# Fitting a minibinder to a bacterial methyltransferase

Our target is a class I SAM-dependent methyltransferase from the Burkholderia cepacia complex, or possibly one domain of it: KLEPPAVLDSRERRAVEQANRQISRGFENSLFWNLRYSLFPERGSGVGSRGENLLYKRKLLMEQGVEESASVLDVGCGDLEVVKPLKLRNYLGLDTSHLAIEAARGVRPDWTFAHLDHCRRDALPFRREMVLCFEVLIHQRSEADYRELVRFLADCTDRTLIVSGYASDYEGRAENSMVYFYEPLDESLRKTGKFESIRRIGSHTDVAVFRCDV

We start from this 72-residue minibinder: GLTLSEALAKILDKYLPLIKKASPEERIRLMREMYGQIYATVQRFRAEGVPEDELETTFDANNSKFFRELDQ

Modelled complex:
Amino acid sequence: KLEPPAVLDSRERRAVEQANRQISRGFENSLFWNLRYSLFPERGSGVGSRGENLLYKRKLLMEQGVEESASVLDVGCGDLEVVKPLKLRNYLGLDTSHLAIEAARGVRPDWTFAHLDHCRRDALPFRREMVLCFEVLIHQRSEADYRELVRFLADCTDRTLIVSGYASDYEGRAENSMVYFYEPLDESLRKTGKFESIRRIGSHTDVAVFRCDV
Amino acid sequence: GLTLSEALAKILDKYLPLIKKASPEERIRLMREMYGQIYATVQRFRAEGVPEDELETTFDANNSKFFRELDQ
């Protein structure tokens, strides 16, 4: 169960290496996020990763015991502003932006990263005790992509998923931003059938944060 | 002259029909061309003193409209 930090089993290593070698087929999303990072580097992954939101997320993760988990998967890891000071074990960070991944590798060269778009096809090599996913589901441009990502998160989760997205109290003023709402996140998580417990543990900006336990 | 929003819309509107009809390989090339022009345009308006919040908000709004139209 407990593994040394840089060591992956052979199947996991092959999947990570394959994902990192391939040019993303979801190129529109990857190109957009790369452009955004290049134009607005001080703003990182958006308002949700700055100032009070950054501190809130970091405190929340520590309160939920992420540093005590044997392994962590961080879906939509960005440039690591939230998690970089934390002591996370057997960390794997996923992101669609290769610029974000390159920045993250510079910040935590002791951690492992892979390109998200390829990982979504097979969750098994990426399974972790603790899975994190903040404000990625709200950026899915189709309901099919949203549901595929929810399924991926569930399949990757061995014990606990901490995930943010829109709940039933979201009022839906998304016309001028790259956000999308298809259904309340807790309902989508429940439909996976994976989790015995789905609890709202907080909110920030206009998203709810759920803790889901297998 | 054009506002930032008008300048971005002009670029995006030029490329939208080309990208919608492109093969997978050509789509990548066209998106890179388009984004190069968007990058240069945002940087020009930044140099002219447009505040960072306005740059980011206008960039996001124009791109969200583009993707909604592309996804139709």

Let's look at the site. A helical stretch of the target offers hydrophobic Leu31, Phe32, Leu35 and Leu39, with Phe40 just beyond and Arg36 and Arg43 alongside. Target loops add Arg141 and the segment from Ala174 to Tyr180. The binder meets this surface with helices 2 and 3.

Every structure and binding effect here is a model's prediction, so please take none as an experimental finding. Each mutant is compared with its parent, the best design so far.

## 1. Tyr35Phe

We begin in helix 2, where Tyr35 rests against target Leu31, Phe32 and Leu35. For binding, Tyr35Phe is predicted to be beneficial, and this mutant becomes the parent. Phenylalanine keeps the same neighbours, so this greasy patch probably prefers a ring without a hydroxyl to satisfy.

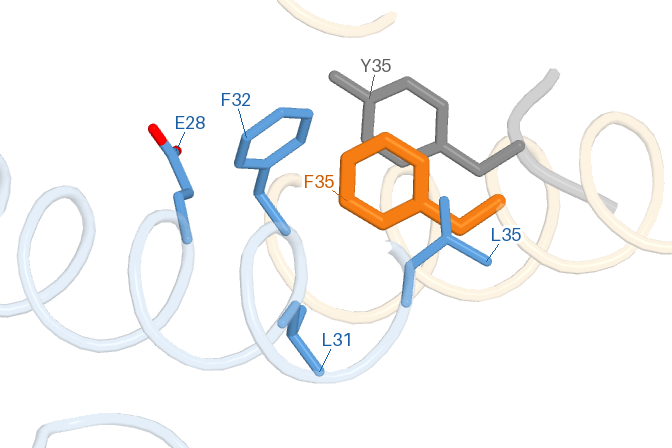
Tyr35Phe, with the old side chain gray, the new one orange, and target Glu28, Leu31, Phe32 and Leu35 blue. Only one of the repeated predictions is pictured each time, with dashes for its possible hydrogen bonds; the description keeps to bonds found in a majority of the models.

## 2. Asp53Tyr/Phe67Tyr/Asp71Glu

In helix 3, Asp53 and Asp71 form salt bridges with target Arg43 and Arg141 respectively, while Phe67 touches target Phe32, Arg141 and Met178. The mutant loses much of its predicted affinity, so the parent stays. Tyr67 keeps the ring's contacts, but both salt bridges disappear, which may explain the loss.

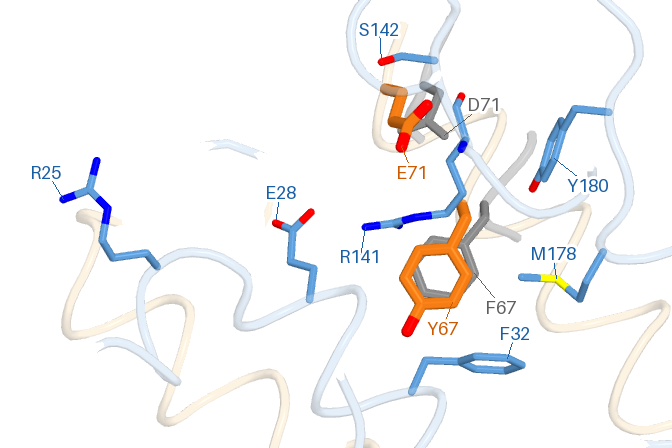
Phe67Tyr and Asp71Glu with target Phe32, Arg141, Ser142 and Met178.

## 3. Arg68Tyr

Arg68, in helix 3, hydrogen-bonds to the backbone of target Ala174, Ser177 and Val179. Arg68Tyr weakens modelled binding and is dropped. Tyrosine finds no lasting contact, presumably because a rigid ring cannot replace a flexible donor that reaches several backbone carbonyls.

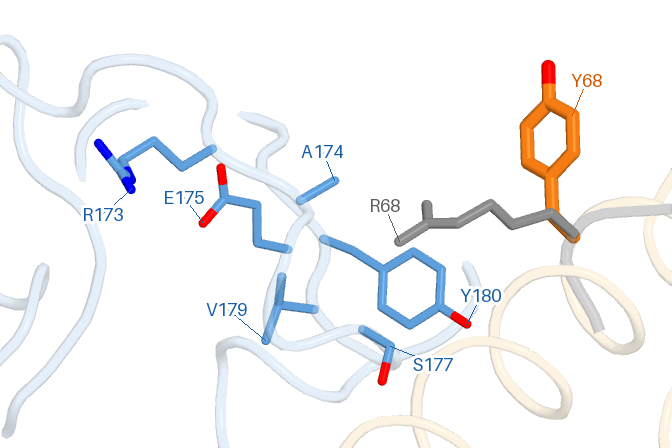
Arg68Tyr with target Ala174, Ser177 and Val179.

## 4. Leu55Ile/Ala61Ser/Asp71Ile

Along helix 3, Leu55 touches target Phe40, Ala61 touches target Asn176, and Asp71 pairs with target Arg141. This mutant's computed affinity is far lower, and we keep the parent. Ile55 and Ser61 retain those neighbours, but Ile71 only grazes the arginine. The missing salt bridge is a plausible cause, though binder Ser64 and Arg68 also lose hydrogen bonding.

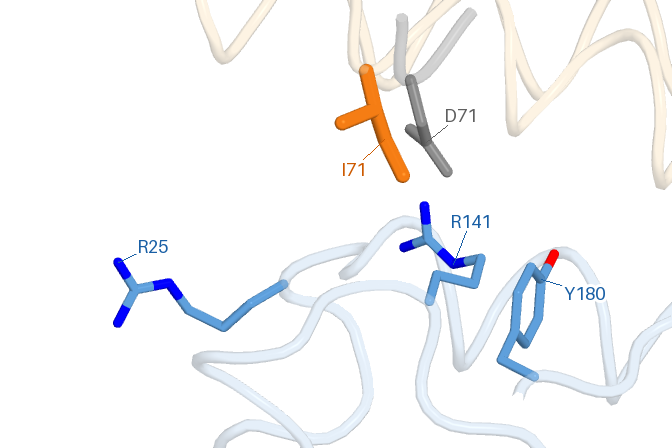
Asp71Ile with target Arg25, Arg141 and Tyr180.

## 5. Ala61Ser

Now take Ala61Ser alone, at the contact with target Asn176. The mutant is expected to bind about as well as the parent, which stays. Serine keeps the contact, suggesting that the previous loss came mainly from the other substitutions.

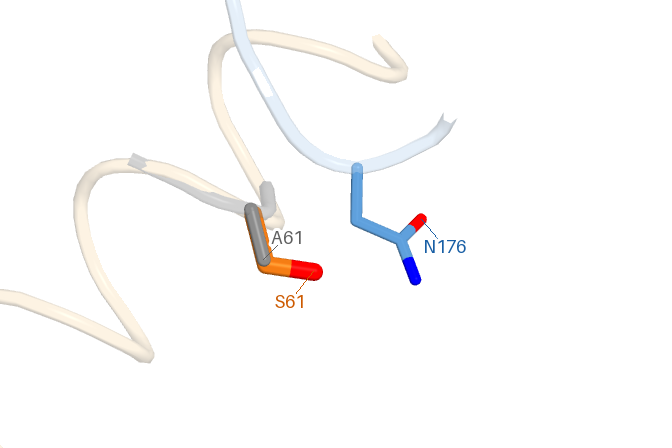
Ala61Ser beside target Asn176.

## 6. Glu56Lys/Phe59Leu/Asp60Pro

In helix 3, Glu56 pairs with target Arg36 and Arg43, and Asp60 with target Arg36. Phe59 sits among target Phe32, Leu35, Arg36, Leu39 and Phe40. With these substitutions, predicted affinity is far lower, and we discard them. The binder cannot be placed reliably, so we have no new contacts to read. Charge reversal, a smaller hydrophobic side chain and a helix-breaking proline could all contribute.

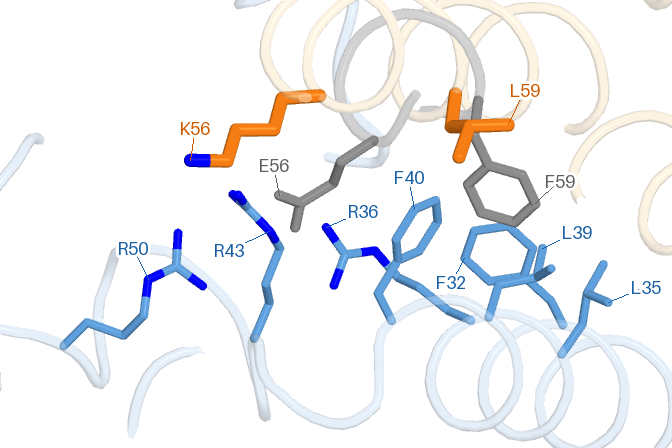
Phe59Leu and Glu56Lys laid onto the parent's pose, with target Phe32, Arg36, Phe40 and Arg43.

## 7. Lys21Ala/Glu25Phe/Ser64Gly

Lys21 in helix 1 and Glu25 in helix 2 have no regular target partner. Ser64, in helix 3, hydrogen-bonds to the backbone of target Glu175 and Ser177. The combination is predicted to benefit binding and becomes the parent.

Ala21 and Phe25 still make no firm contact, and Gly64 only brushes target Ser177 and Met178. Elsewhere, binder Glu56 gains a salt bridge to target Arg50, and binder Arg68 a hydrogen bond to target Glu175. Glycine may let the loop settle differently, but we cannot credit any one substitution.

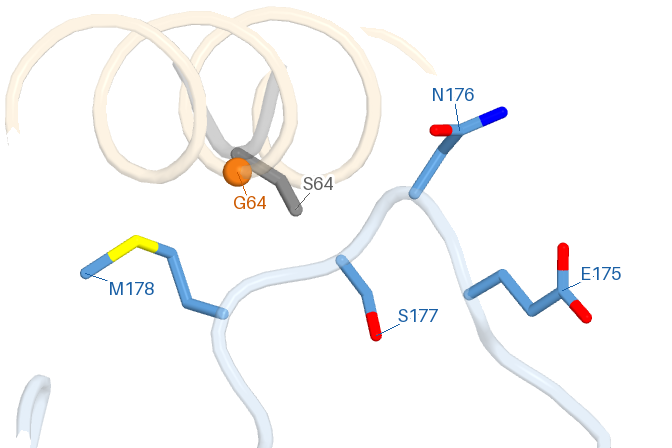
Ser64Gly with target Glu175, Asn176, Ser177 and Met178.

## 8. Ile38Ala/Asp53His/Glu56Lys

Ile38, in helix 2, touches target Leu35. Asp53 pairs with target Arg43, and Glu56 with target Arg36, Arg43 and Arg50. The mutant loses predicted affinity and is set aside. Ala38 and His53 lose their contacts, while Lys56 keeps target Phe40 but brings positive charge near target Arg36. Replacing attraction with repulsion probably contributes.

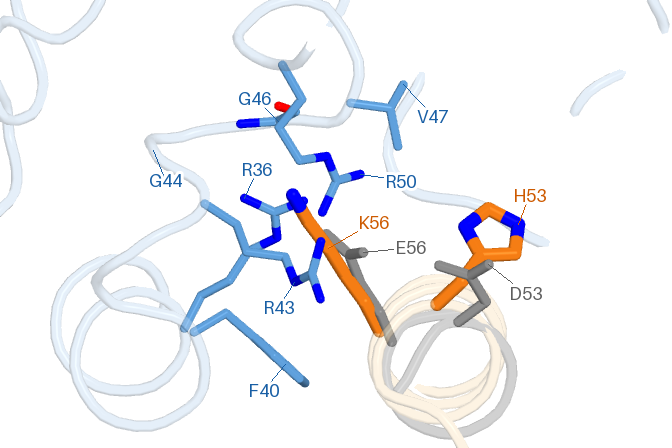
Glu56Lys and Asp53His with target Arg36, Phe40, Arg43 and Arg50.

## 9. Met31His/Gly64Tyr/Leu70Gln

Met31, in helix 2, lies against target Glu28 and Leu31. In helix 3, Gly64 skims target Ser177 and Met178, and Leu70 skims target Glu28 and Arg141. These substitutions greatly weaken modelled binding, so the parent stays. His31 loses target Leu31, Gln70 remains peripheral, and Tyr64 spreads over target Glu175, Ser177, Met178 and Tyr180. Added contact need not help: the ring may crowd the loop, or lost hydrophobic packing may outweigh it.

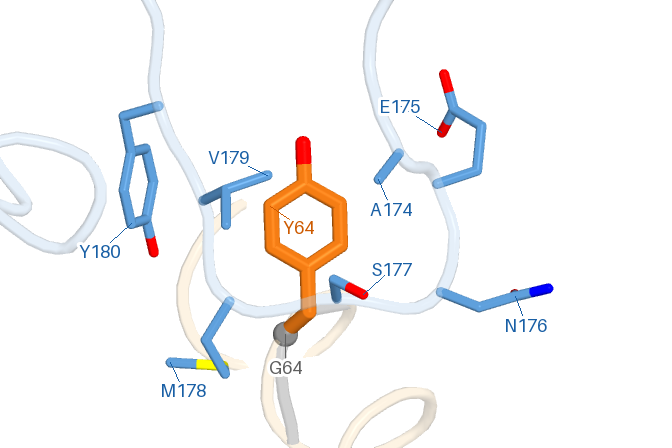
Gly64Tyr with target Glu175, Ser177, Met178 and Tyr180.

## 10. Pro24Arg/Phe67Val/Asp71Asn

Pro24, in helix 2, grazes target Ser24. Phe67 spans target Phe32, Arg141 and Met178, and Asp71 here pairs with target Arg21 and Arg141. Computed affinity is far below the parent's, so we drop the mutant. Arg24 finds no partner, Val67 trades target Phe32 for Tyr180, and Asn71 replaces the salt bridges with a hydrogen bond to target Arg141's backbone. Losing the ring and the charge may both matter.

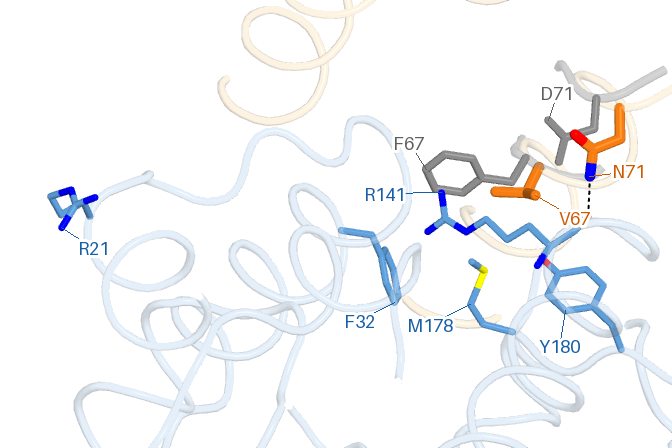
Phe67Val and Asp71Asn with target Arg21, Phe32, Arg141 and Met178.

## 11. Arg32Met/Leu55Phe/Gly64Ala

Arg32, in helix 2, touches target Leu31, Leu55 touches target Phe40, and Gly64 skims target Ser177 and Met178. The mutant is expected to bind about as tightly as the parent, which we keep. All the new side chains rest against those same partners, so these positions seem tolerant, although gains could be masking the loss of binder Asp53's salt bridge.

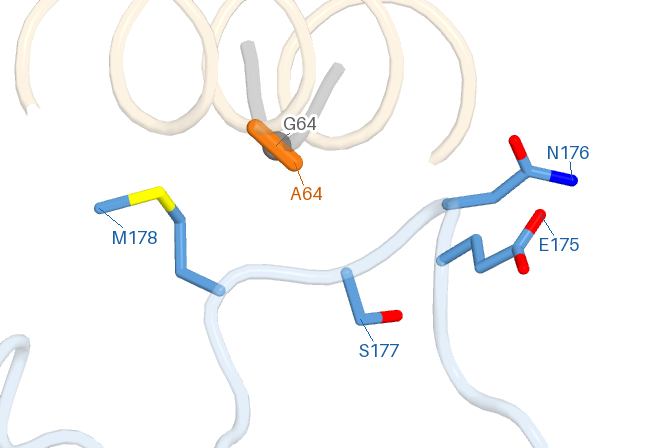
Gly64Ala with target Glu175, Asn176, Ser177 and Met178.

## 12. Phe35Tyr/Glu56Asp/Arg68Gln

Phe35 sits on target Leu31, Phe32 and Leu35, and Glu56 pairs with target Arg36, Arg43 and Arg50. Arg68 now bonds to the backbone of target Glu175, Ser177 and Val179. Once these substitutions are in, predicted affinity is lower, and the parent stays. Tyr35 returns the hydroxyl to the greasy patch, the shorter Asp56 misses target Arg50, and Gln68 loses the backbone bonds. Each could cost something.

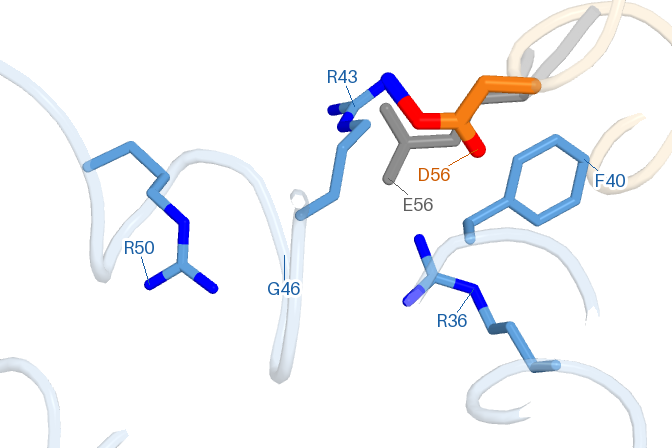
Glu56Asp with target Arg36, Phe40, Arg43 and Arg50.

## 13. Tyr39His/Glu56Lys/Arg68Asp

Tyr39, in helix 2, covers target Leu35, Ser38 and Leu39, while Glu56 holds the target's arginine cluster and Arg68 its loop backbone. The combination is predicted to be very harmful and is discarded. His39 loses target Ser38, Lys56 keeps only target Phe40, and Asp68 merely brushes target Asn176. Both charge reversals look unsuitable: lysine cannot pair with arginine, and aspartate cannot donate hydrogen bonds to carbonyls.

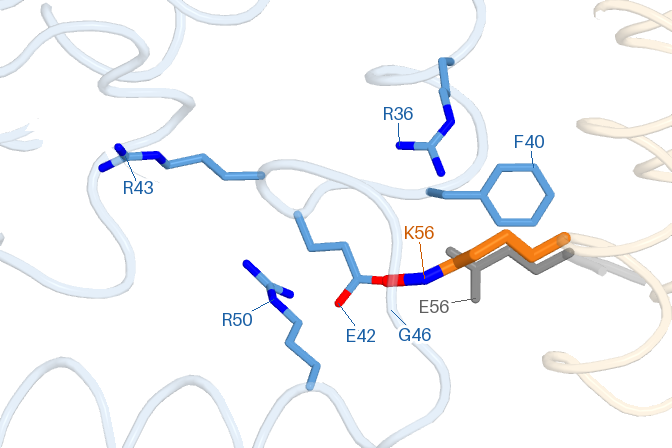
Glu56Lys with target Arg36, Phe40, Arg43 and Arg50.

## 14. Tyr39Thr/Arg46Tyr/Arg68Ile

Tyr39 covers target Leu35, Ser38 and Leu39, and Arg46, further along helix 2, hydrogen-bonds to target Leu39's backbone. Arg68 holds the target loop. This mutant loses a great deal of computed affinity and goes no further. Thr39 reaches only target Leu39, Tyr46 has no stable partner, and Ile68 just leans on target Tyr180. Thinner packing and lost backbone bonds probably add up.

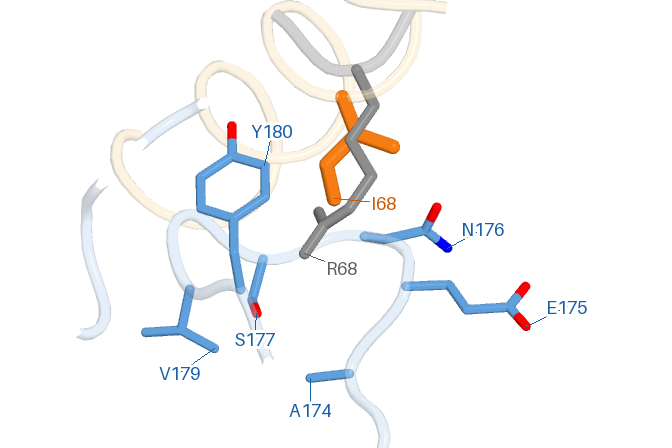
Arg68Ile with target Glu175, Ser177, Val179 and Tyr180.

## 15. Ala61Ser

Ala61Ser returns on the current parent, where alanine still touches target Asn176. It has essentially no effect on modelled binding, and the parent stays. Serine now hydrogen-bonds to that residue's backbone, perhaps only replacing a bond to water.

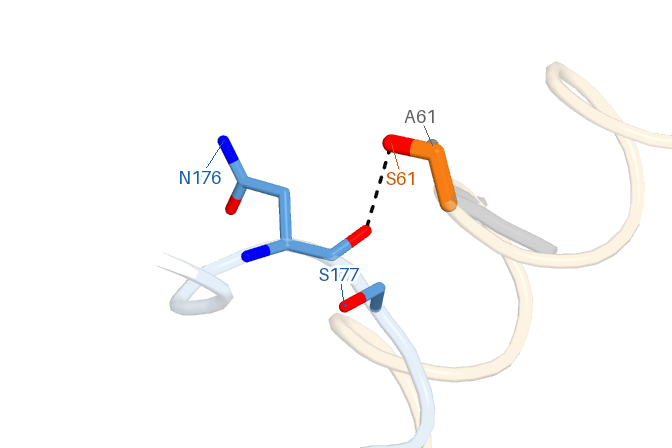
Ala61Ser with target Asn176 and Ser177.

## 16. Gly36Ala/Ala61Ser/Arg68Lys

Gly36, in helix 2, has no regular target contact. Ala61 touches target Asn176, and Arg68 bonds to the backbone of target Glu175, Ser177 and Val179. The mutant's predicted affinity is higher, making it the new parent.

Lys68 preserves those bonds and rests on target Tyr180, Ser61 grazes target Asn176, and Ala36 has no partner. The contacts don't explain the gain. Alanine may stabilize the helix, or lysine may suit the loop better, but neither is tested alone.

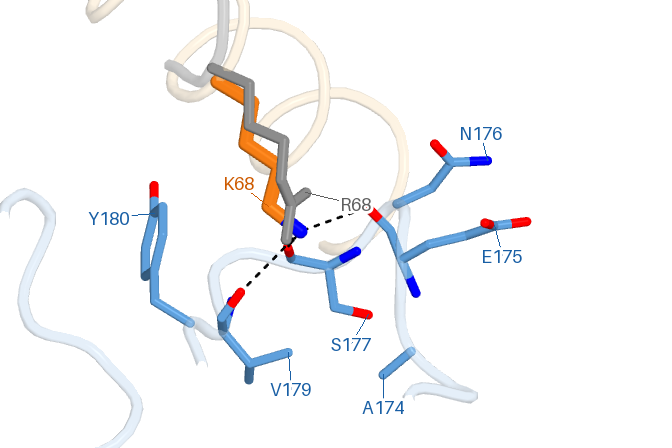
Arg68Lys with target Glu175, Ser177, Val179 and Tyr180.

## 17. Phe25Leu/Met31Pro/Glu52Asn

Phe25 grazes target Ile23, Met31 lies against target Glu28 and Leu31, and Glu52, in helix 3, brushes target Phe40 and Arg43. The mutant is expected to bind far less tightly, so the parent stays. Leu25 loses contact, Asn52 hydrogen-bonds to target Glu42, and Pro31 loses target Leu31. A proline distorting helix 2 is a likely cause, though it is not isolated.

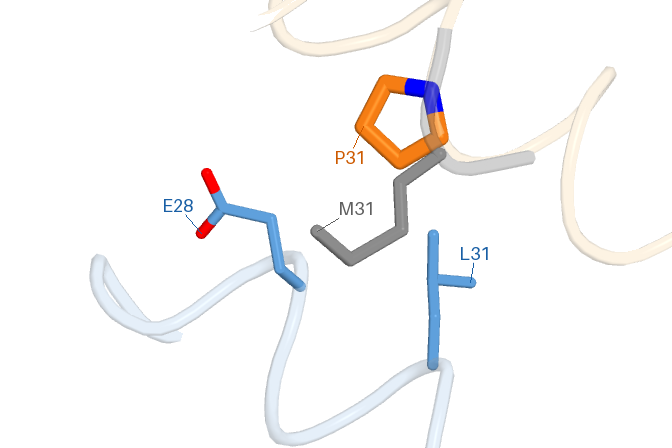
Met31Pro with target Glu28 and Leu31.

## What this target wants

The best design is mutant 16, predicted to bind far better than the start, with a confidently modelled interface. It carries Lys21Ala/Glu25Phe/Tyr35Phe/Gly36Ala/Ala61Ser/Ser64Gly/Arg68Lys.

Here is its sequence: GLTLSEALAKILDKYLPLIKAASPFERIRLMREMFAQIYATVQRFRAEGVPEDELETTFDSNNGKFFKELDQ

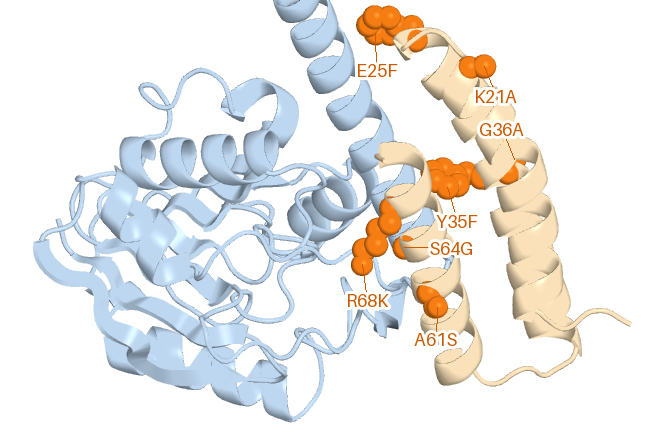
The final complex, with the target pale blue, the binder pale orange, and side chains that differ from the start as orange spheres.

So what should you take away? The predictions favor a hydrophobic centre, with binder Met31, Phe35, Tyr39, Phe59 and Phe67 covering target Leu31, Phe32, Leu35, Leu39 and Phe40. At binder position 35, they prefer phenylalanine to tyrosine.

Around that centre, they favor acids at binder positions 53, 56 and 60, facing the cluster of target Arg36, Arg43 and Arg50, and aspartate at 71 for target Arg141. The target loop suits a long, positive hydrogen-bond donor, lysine or arginine, at binder position 68, and a small residue at 64. Binder position 61 accepts alanine or serine.

They disfavor positive charge facing the arginine cluster, bulk at 64, loss of the backbone bonds from 68, and prolines within the contacting helices. Only binder positions 35, 61 and 68 are changed alone, so hold the remaining preferences more loosely.